# Shaping a minibinder against a TetR family regulator

The target is a TetR family transcriptional regulator C-terminal domain-containing protein from Streptomyces.

Target sequence: MGVPQGCLVGNTTAELVPQDAEATEVVTRSYRRFTEIVTDALRRAQAAGEVTANSSLEAQAQLLLYIVQGLSLVSRAGLDQSAALAAIDTAADGLRA

Starting binder, 85 residues: DDDDDDDDDRRRAAIEAIESGLEEVDNVKPDDPKPAFENLMERVEEAREEDDRQYIELVLKLELMGKIVSRIGGNPKLVKIILLF

This is the structural model for those sequences.
Amino acid sequence: MGVPQGCLVGNTTAELVPQDAEATEVVTRSYRRFTEIVTDALRRAQAAGEVTANSSLEAQAQLLLYIVQGLSLVSRAGLDQSAALAAIDTAADGLRA
Amino acid sequence: DDDDDDDDDRRRAAIEAIESGLEEVDNVKPDDPKPAFENLMERVEEAREEDDRQYIELVLKLELMGKIVSRIGGNPKLVKIILLF
């Protein structure tokens, strides 16, 4: 029997949310913390001239959350590393402007 | 029915692991890169032992964040929250 692959939070979400109130609370808090930490990092990068503010940094952090979750999920089905890197480059180009 | 106790144990373990991970994120010190780096290496080792796909996935997540949010290695909260995910 193998250990579950991918994101611990994402796998818990898929298995237990929304029917499990305790799991739902902890994963919701995890998503919020991810967004807060990434927004703060983007804010610092913008202040350093490394990121331009084309859209709200909070919205960009949400997009990064969704991309990270999607990578975790799709990788379970087998991931073309070249294609994944190209998609990551495309996403990064869209955010940097 | 006789699998219910095993499922409950897995459920409880998952919830506790997420809670513990959130506490580690909140308690990491900004100038202490060792815990973040050690957590990264532990995840890489776990992924290699279980499936090359999980290792590739972790590397890709770090590539994404490094390309968009520079200095990922110098931001231990960012590294720890990515590892939780």

The site is mostly helical. Binder helix 1 lies along target Val26, Arg29 and Arg33, helix 3 meets target Leu64, Val68 and Ile88, and helix 4 and the terminal Phe85 settle around target Phe34. All structures and outcomes here are computed, and none is confirmed by experiment. Each candidate modifies the running best, initially the starting binder.

## Candidate 1

The predicted effect of E19D+R71M+L78I on binding is roughly null. Binder Asp19 keeps the salt bridge to target Arg29 but leaves Val26. Binder Met71 gains packing against target Val51 and Leu95, while Ile78 loosens contact with target Ile37. Gains and losses may cancel, and the swaps are not kept.

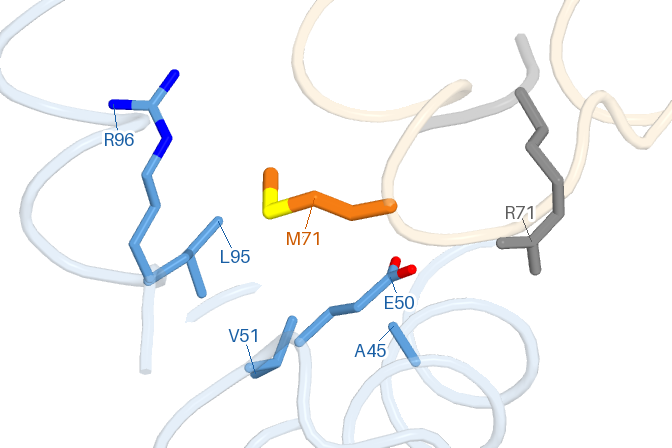
R71M near target Val51 and Leu95, with the old binder overlaid on the new pose (old side chain gray, new orange, target residues blue). Only one of the repeated predictions is pictured each time, with dashes for its possible hydrogen bonds; a bond that most other predictions lack is treated as absent in the text.

## Candidate 2

E19W+V25Q+M65A is predicted to disfavor complex formation strongly. No reliable pose emerges, so contacts cannot explain the result. Adding bulk beside target Arg29 or shortening binder Met65, which rests on target Leu64, could contribute.

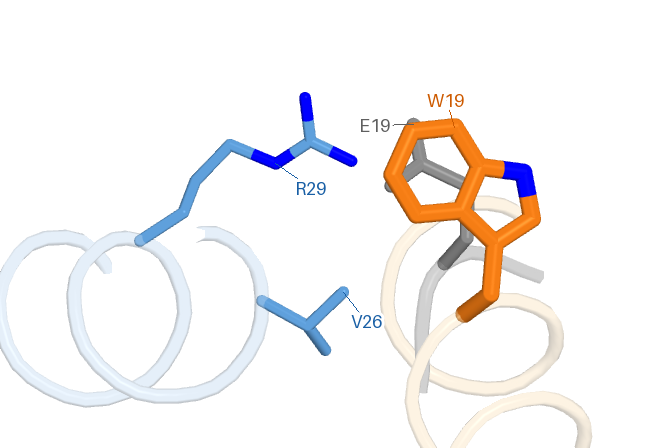
E19W beside target Val26 and Arg29.

## Candidate 3

The binder is changed by K61E+L78Y, and a large predicted impairment follows. In the running best, Lys61 lies against target Val68 and hydrogen-bonds to Ser72, while binder Leu78 touches target Ile37. The variant cannot be placed with confidence, leaving both the charge reversal and the larger ring as suspects.

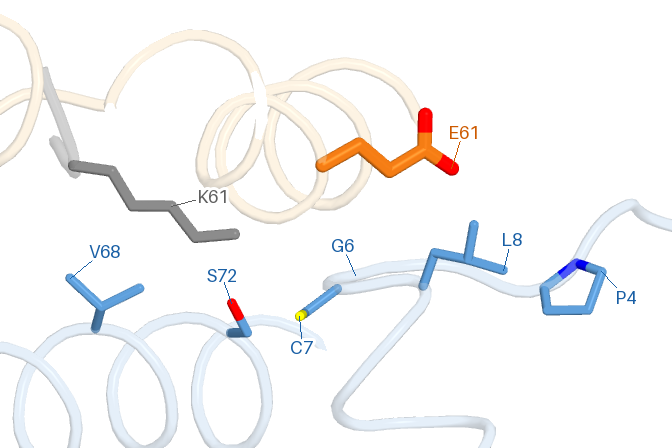
K61E near target Val68 and Ser72, with the variant overlaid on the earlier pose.

## Candidate 4

For E57R+R71V+N75E, the computed verdict is favorable. Binder Arg57 gives up glutamate's hydrogen bonds to target Ser72 and Ser75, but still lies against them and reaches Gly6. Binder Val71 meets target Leu95 and Arg96, and binder Glu75 forms a salt bridge with target Arg44. Engaging these formerly loose positions plausibly helps. All three swaps enter the running best.

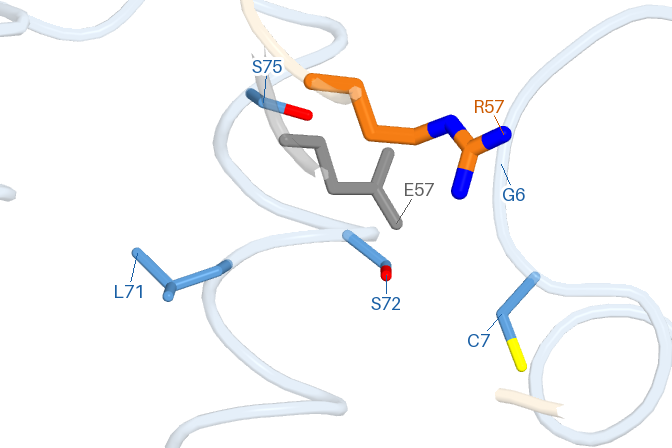
E57R beside target Gly6, Ser72 and Ser75.

## Candidate 5

For A14G+E19I, we would expect binding on par with the running best, which stays unchanged. Binder position 14 only grazes the target either way. Binder Ile19 retains contact with target Val26, losing both the attraction to Arg29 and the like charge near Glu25, which may offset each other.

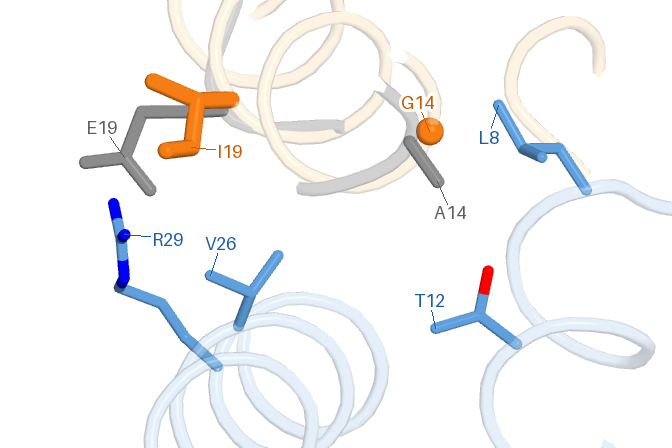
A14G+E19I with target Leu8, Thr12, Val26 and Arg29.

## Candidate 6

The modelled interface of L60W+V71R+L84V is far worse than that of the running best. Binder Leu60 nestles among target Leu79, Ala84 and Leu85, whereas tryptophan lies against polar Ser75 and Gln81, suggesting that it is too large. Binder Arg71 pairs with target Asp93 but approaches the positive Arg96. Binder position 84 remains peripheral.

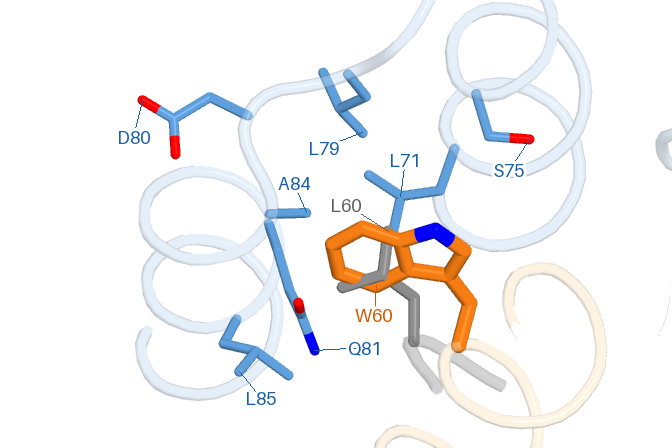
L60W among target Ser75, Leu79, Gln81 and Leu85.

## Candidate 7

E75A+I82F has essentially no predicted effect on binding. Binder Phe82 reaches target Phe34 and Val68, where isoleucine merely brushes Phe34, but binder Ala75 forfeits the salt bridge to target Arg44. Better packing may pay for the lost charge pair. Neither swap is adopted here.

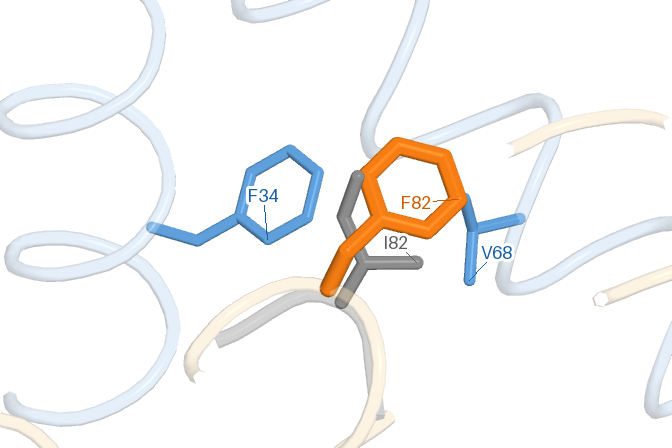
I82F with target Phe34 and Val68.

## Candidate 8

I15M+L22I+L78Y is expected to disfavor complex formation. Binder Met15 keeps the same partners as isoleucine. However, Ile22 loses target Arg29 and Arg33, and Tyr78 loses target Val38. Leucine's shape may fit both binder positions better.

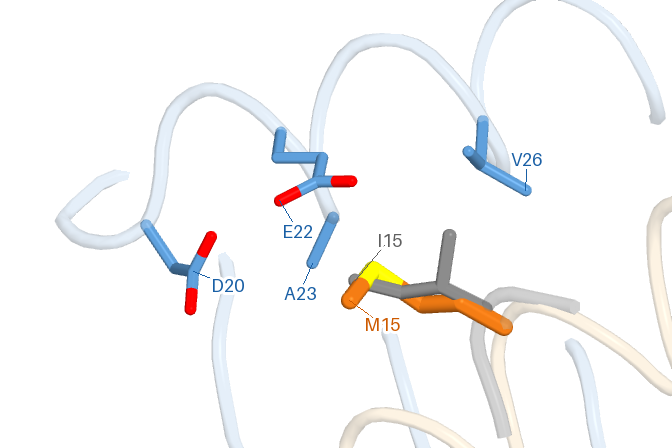
I15M beside target Glu22, Ala23 and Val26.

## Candidate 9

Changing the binder by L22Q+R53L+I72F impairs predicted binding. Binder Gln22 makes new hydrogen bonds to target Val26, Arg29 and Ser30. Yet Leu53 cannot reproduce arginine's hydrogen bond to the target Arg76 backbone, and Phe72 abandons isoleucine's seat on target Ala41, Leu42 and Ala45. The added polar contacts apparently do not compensate.

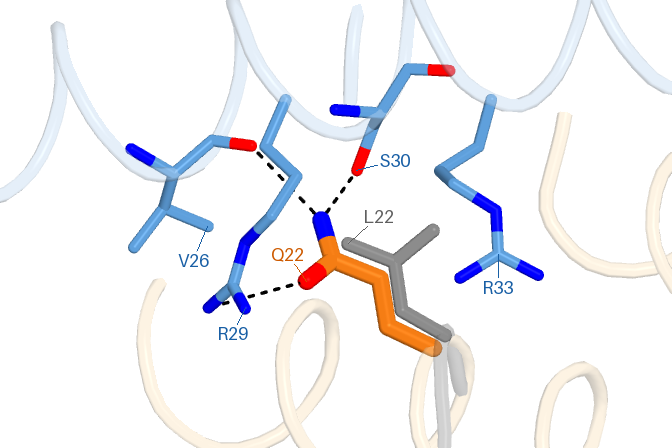
L22Q among target Val26, Arg29, Ser30 and Arg33.

## Candidate 10

For V79I+I82F, the modelled binding verdict is favorable. Binder position 79 has no consistent target contact before or after, while Phe82 again spans target Phe34 and Val68, now with binder Glu75 intact. An aromatic ring covering this hydrophobic surface is a plausible explanation, although Ile79 could help indirectly. Both swaps carry forward.

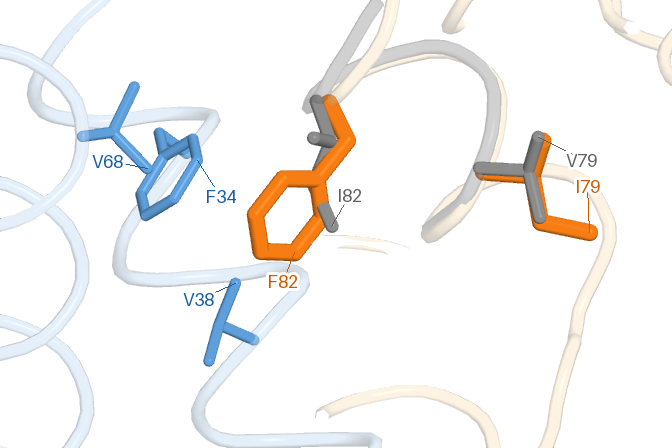
V79I+I82F with target Phe34, Val38 and Val68.

## Candidate 11

We would expect the I18M+K61M variant to bind more weakly than the running best. Binder Met18 keeps isoleucine's partners and adds target Val27. Binder Met61 touches target Val68, where lysine now makes no steady contact. These gains do not explain the decline.

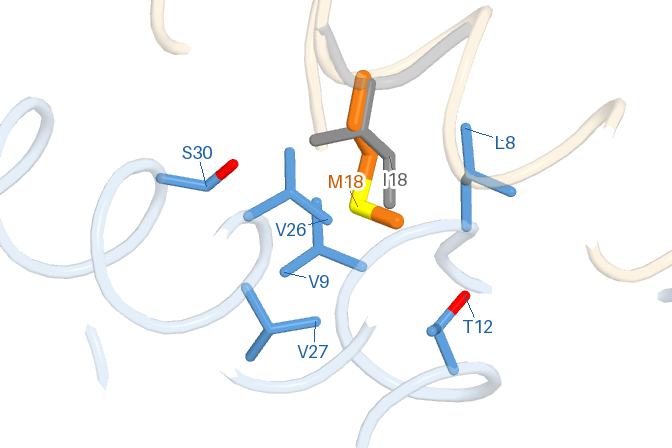
I18M among target Leu8, Val9, Thr12, Val26 and Val27.

## Candidate 12

With Q54Y+E75Q, the computed interface is worse than that of the running best. Binder Tyr54 settles against target Gln5, which glutamine only skims, but neutral Gln75 loses the salt bridge to target Arg44. Binder Arg53 also loses its hydrogen bond to the target backbone. These polar losses may outweigh the new packing.

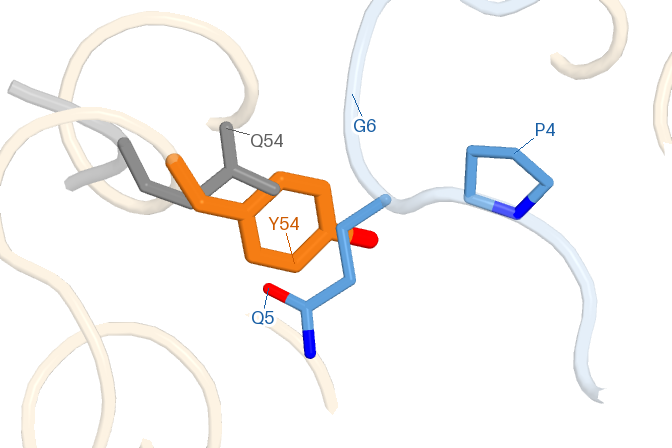
Q54Y beside target Pro4, Gln5 and Gly6.

## Candidate 13

The predicted effect of R10Y+E63H on binding is unfavorable. Binder position 10 hardly reaches the target in either form. Binder His63 keeps target Leu85, adds Ile88 and hydrogen-bonds to Asp89. The cost may lie elsewhere, as binder Leu64 loses target Ile67 and binder Lys67 approaches the like-charged target Arg96.

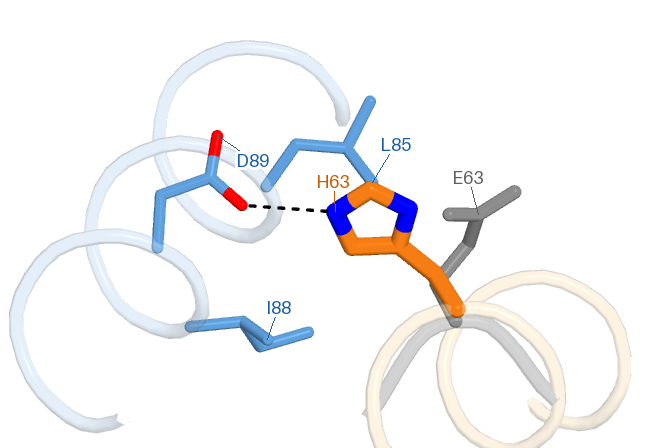
E63H with target Leu85, Ile88 and Asp89.

## Candidate 14

I72A+F85W strongly disfavors complex formation in the prediction. Binder Ala72 keeps target Ala41 but falls short of Leu42 and Ala45. Binder Trp85 retains phenylalanine's partners and adds target Val68 and Gln69, while binder Phe82 loses Val68. A gap at one site and crowding at the other could both contribute.

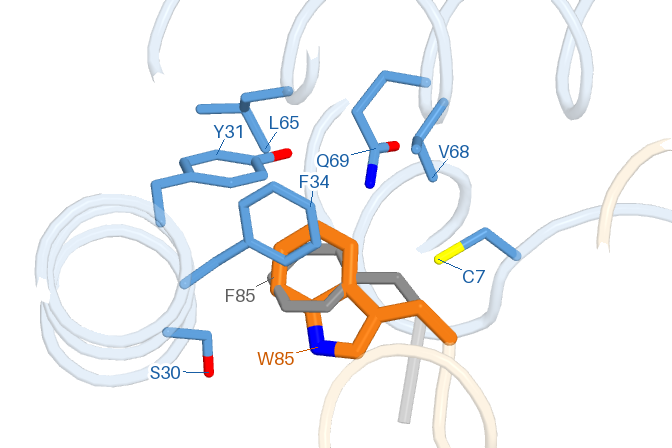
F85W among target Tyr31, Phe34, Leu65 and Val68.

## Candidate 15

The binder receives I81V+F85Q, and weaker predicted binding follows. Binder Val81 preserves contact with target Phe34 and Ile37. Binder Gln85 hydrogen-bonds to target Ser30 and Gln69 but gives up Cys7, Val9, Tyr31 and Leu65. This largely hydrophobic pocket probably suits a nonpolar ring better than an amide.

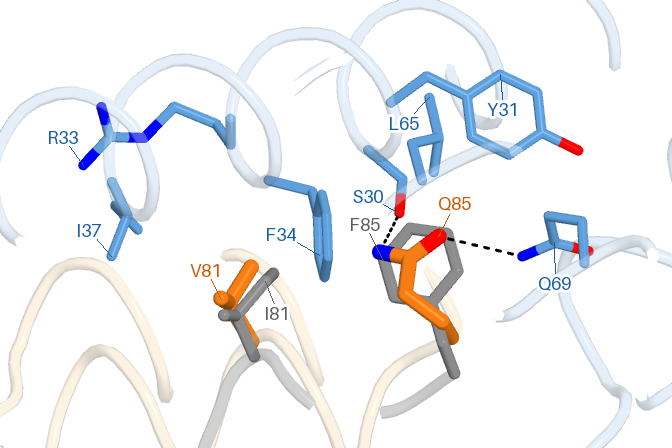
I81V+F85Q with target Ser30, Phe34, Ile37 and Gln69.

## Candidate 16

For D26S+Q54R, the computed verdict is unfavorable. Binder Ser26 loses aspartate's salt bridge to target Arg33, while Arg54 only brushes target Pro4, remaining as marginal as glutamine. The missing charge pair is the likelier cause.

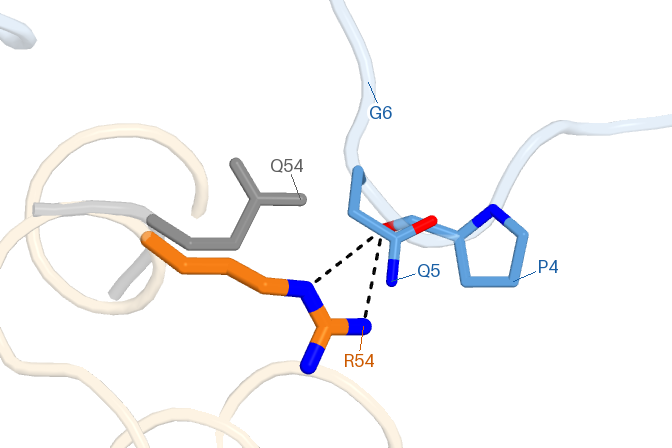
Q54R near target Pro4, Gln5 and Gly6.

## The final design

Candidate 10 is the overall best. It carries E57R+R71V+N75E+V79I+I82F and is predicted to bind far better than the starting binder.

Final sequence: DDDDDDDDDRRRAAIEAIESGLEEVDNVKPDDPKPAFENLMERVEEAREEDDRQYIRLVLKLELMGKIVSVIGGEPKLIKIFLLF

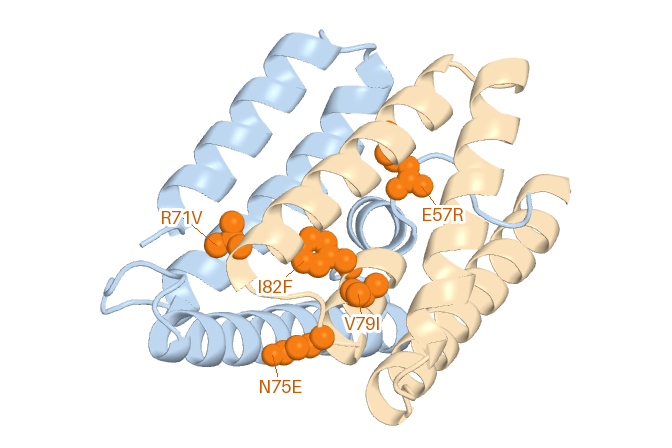
The final complex, with the target pale blue, the binder pale orange and side chains that differ from the start as orange spheres.

## What this target wants

Because the swaps come in groups, preferences at single positions are inferences. The predictions favor hydrophobic side chains of matching size: binder Phe82 and Phe85 around target Phe34, binder Ile72 and Leu78 along the target helix from Ile37 to Ala45, and binder Leu60 beside target Leu79 and Leu85. On helix 1, they favor keeping Ile18 against target Val9 and Val26, and Leu22 against target Ser30 and its neighboring arginines.

Around this core, they favor acidic binder residues at 26 and 75, facing target Arg33 and Arg44, and a hydrogen-bond donor such as Arg53 for the target Arg76 backbone. Binder Arg57 and Val71 supply further packing, while position 19 appears to tolerate aspartate or isoleucine.

The predictions discourage variants with tryptophan at binder positions 19, 60 or 85, tyrosine at 78, a much smaller or larger residue at 72, or glutamine at 85. Extra contacts alone do not ensure better predicted binding, particularly when existing packing or charge pairs are lost.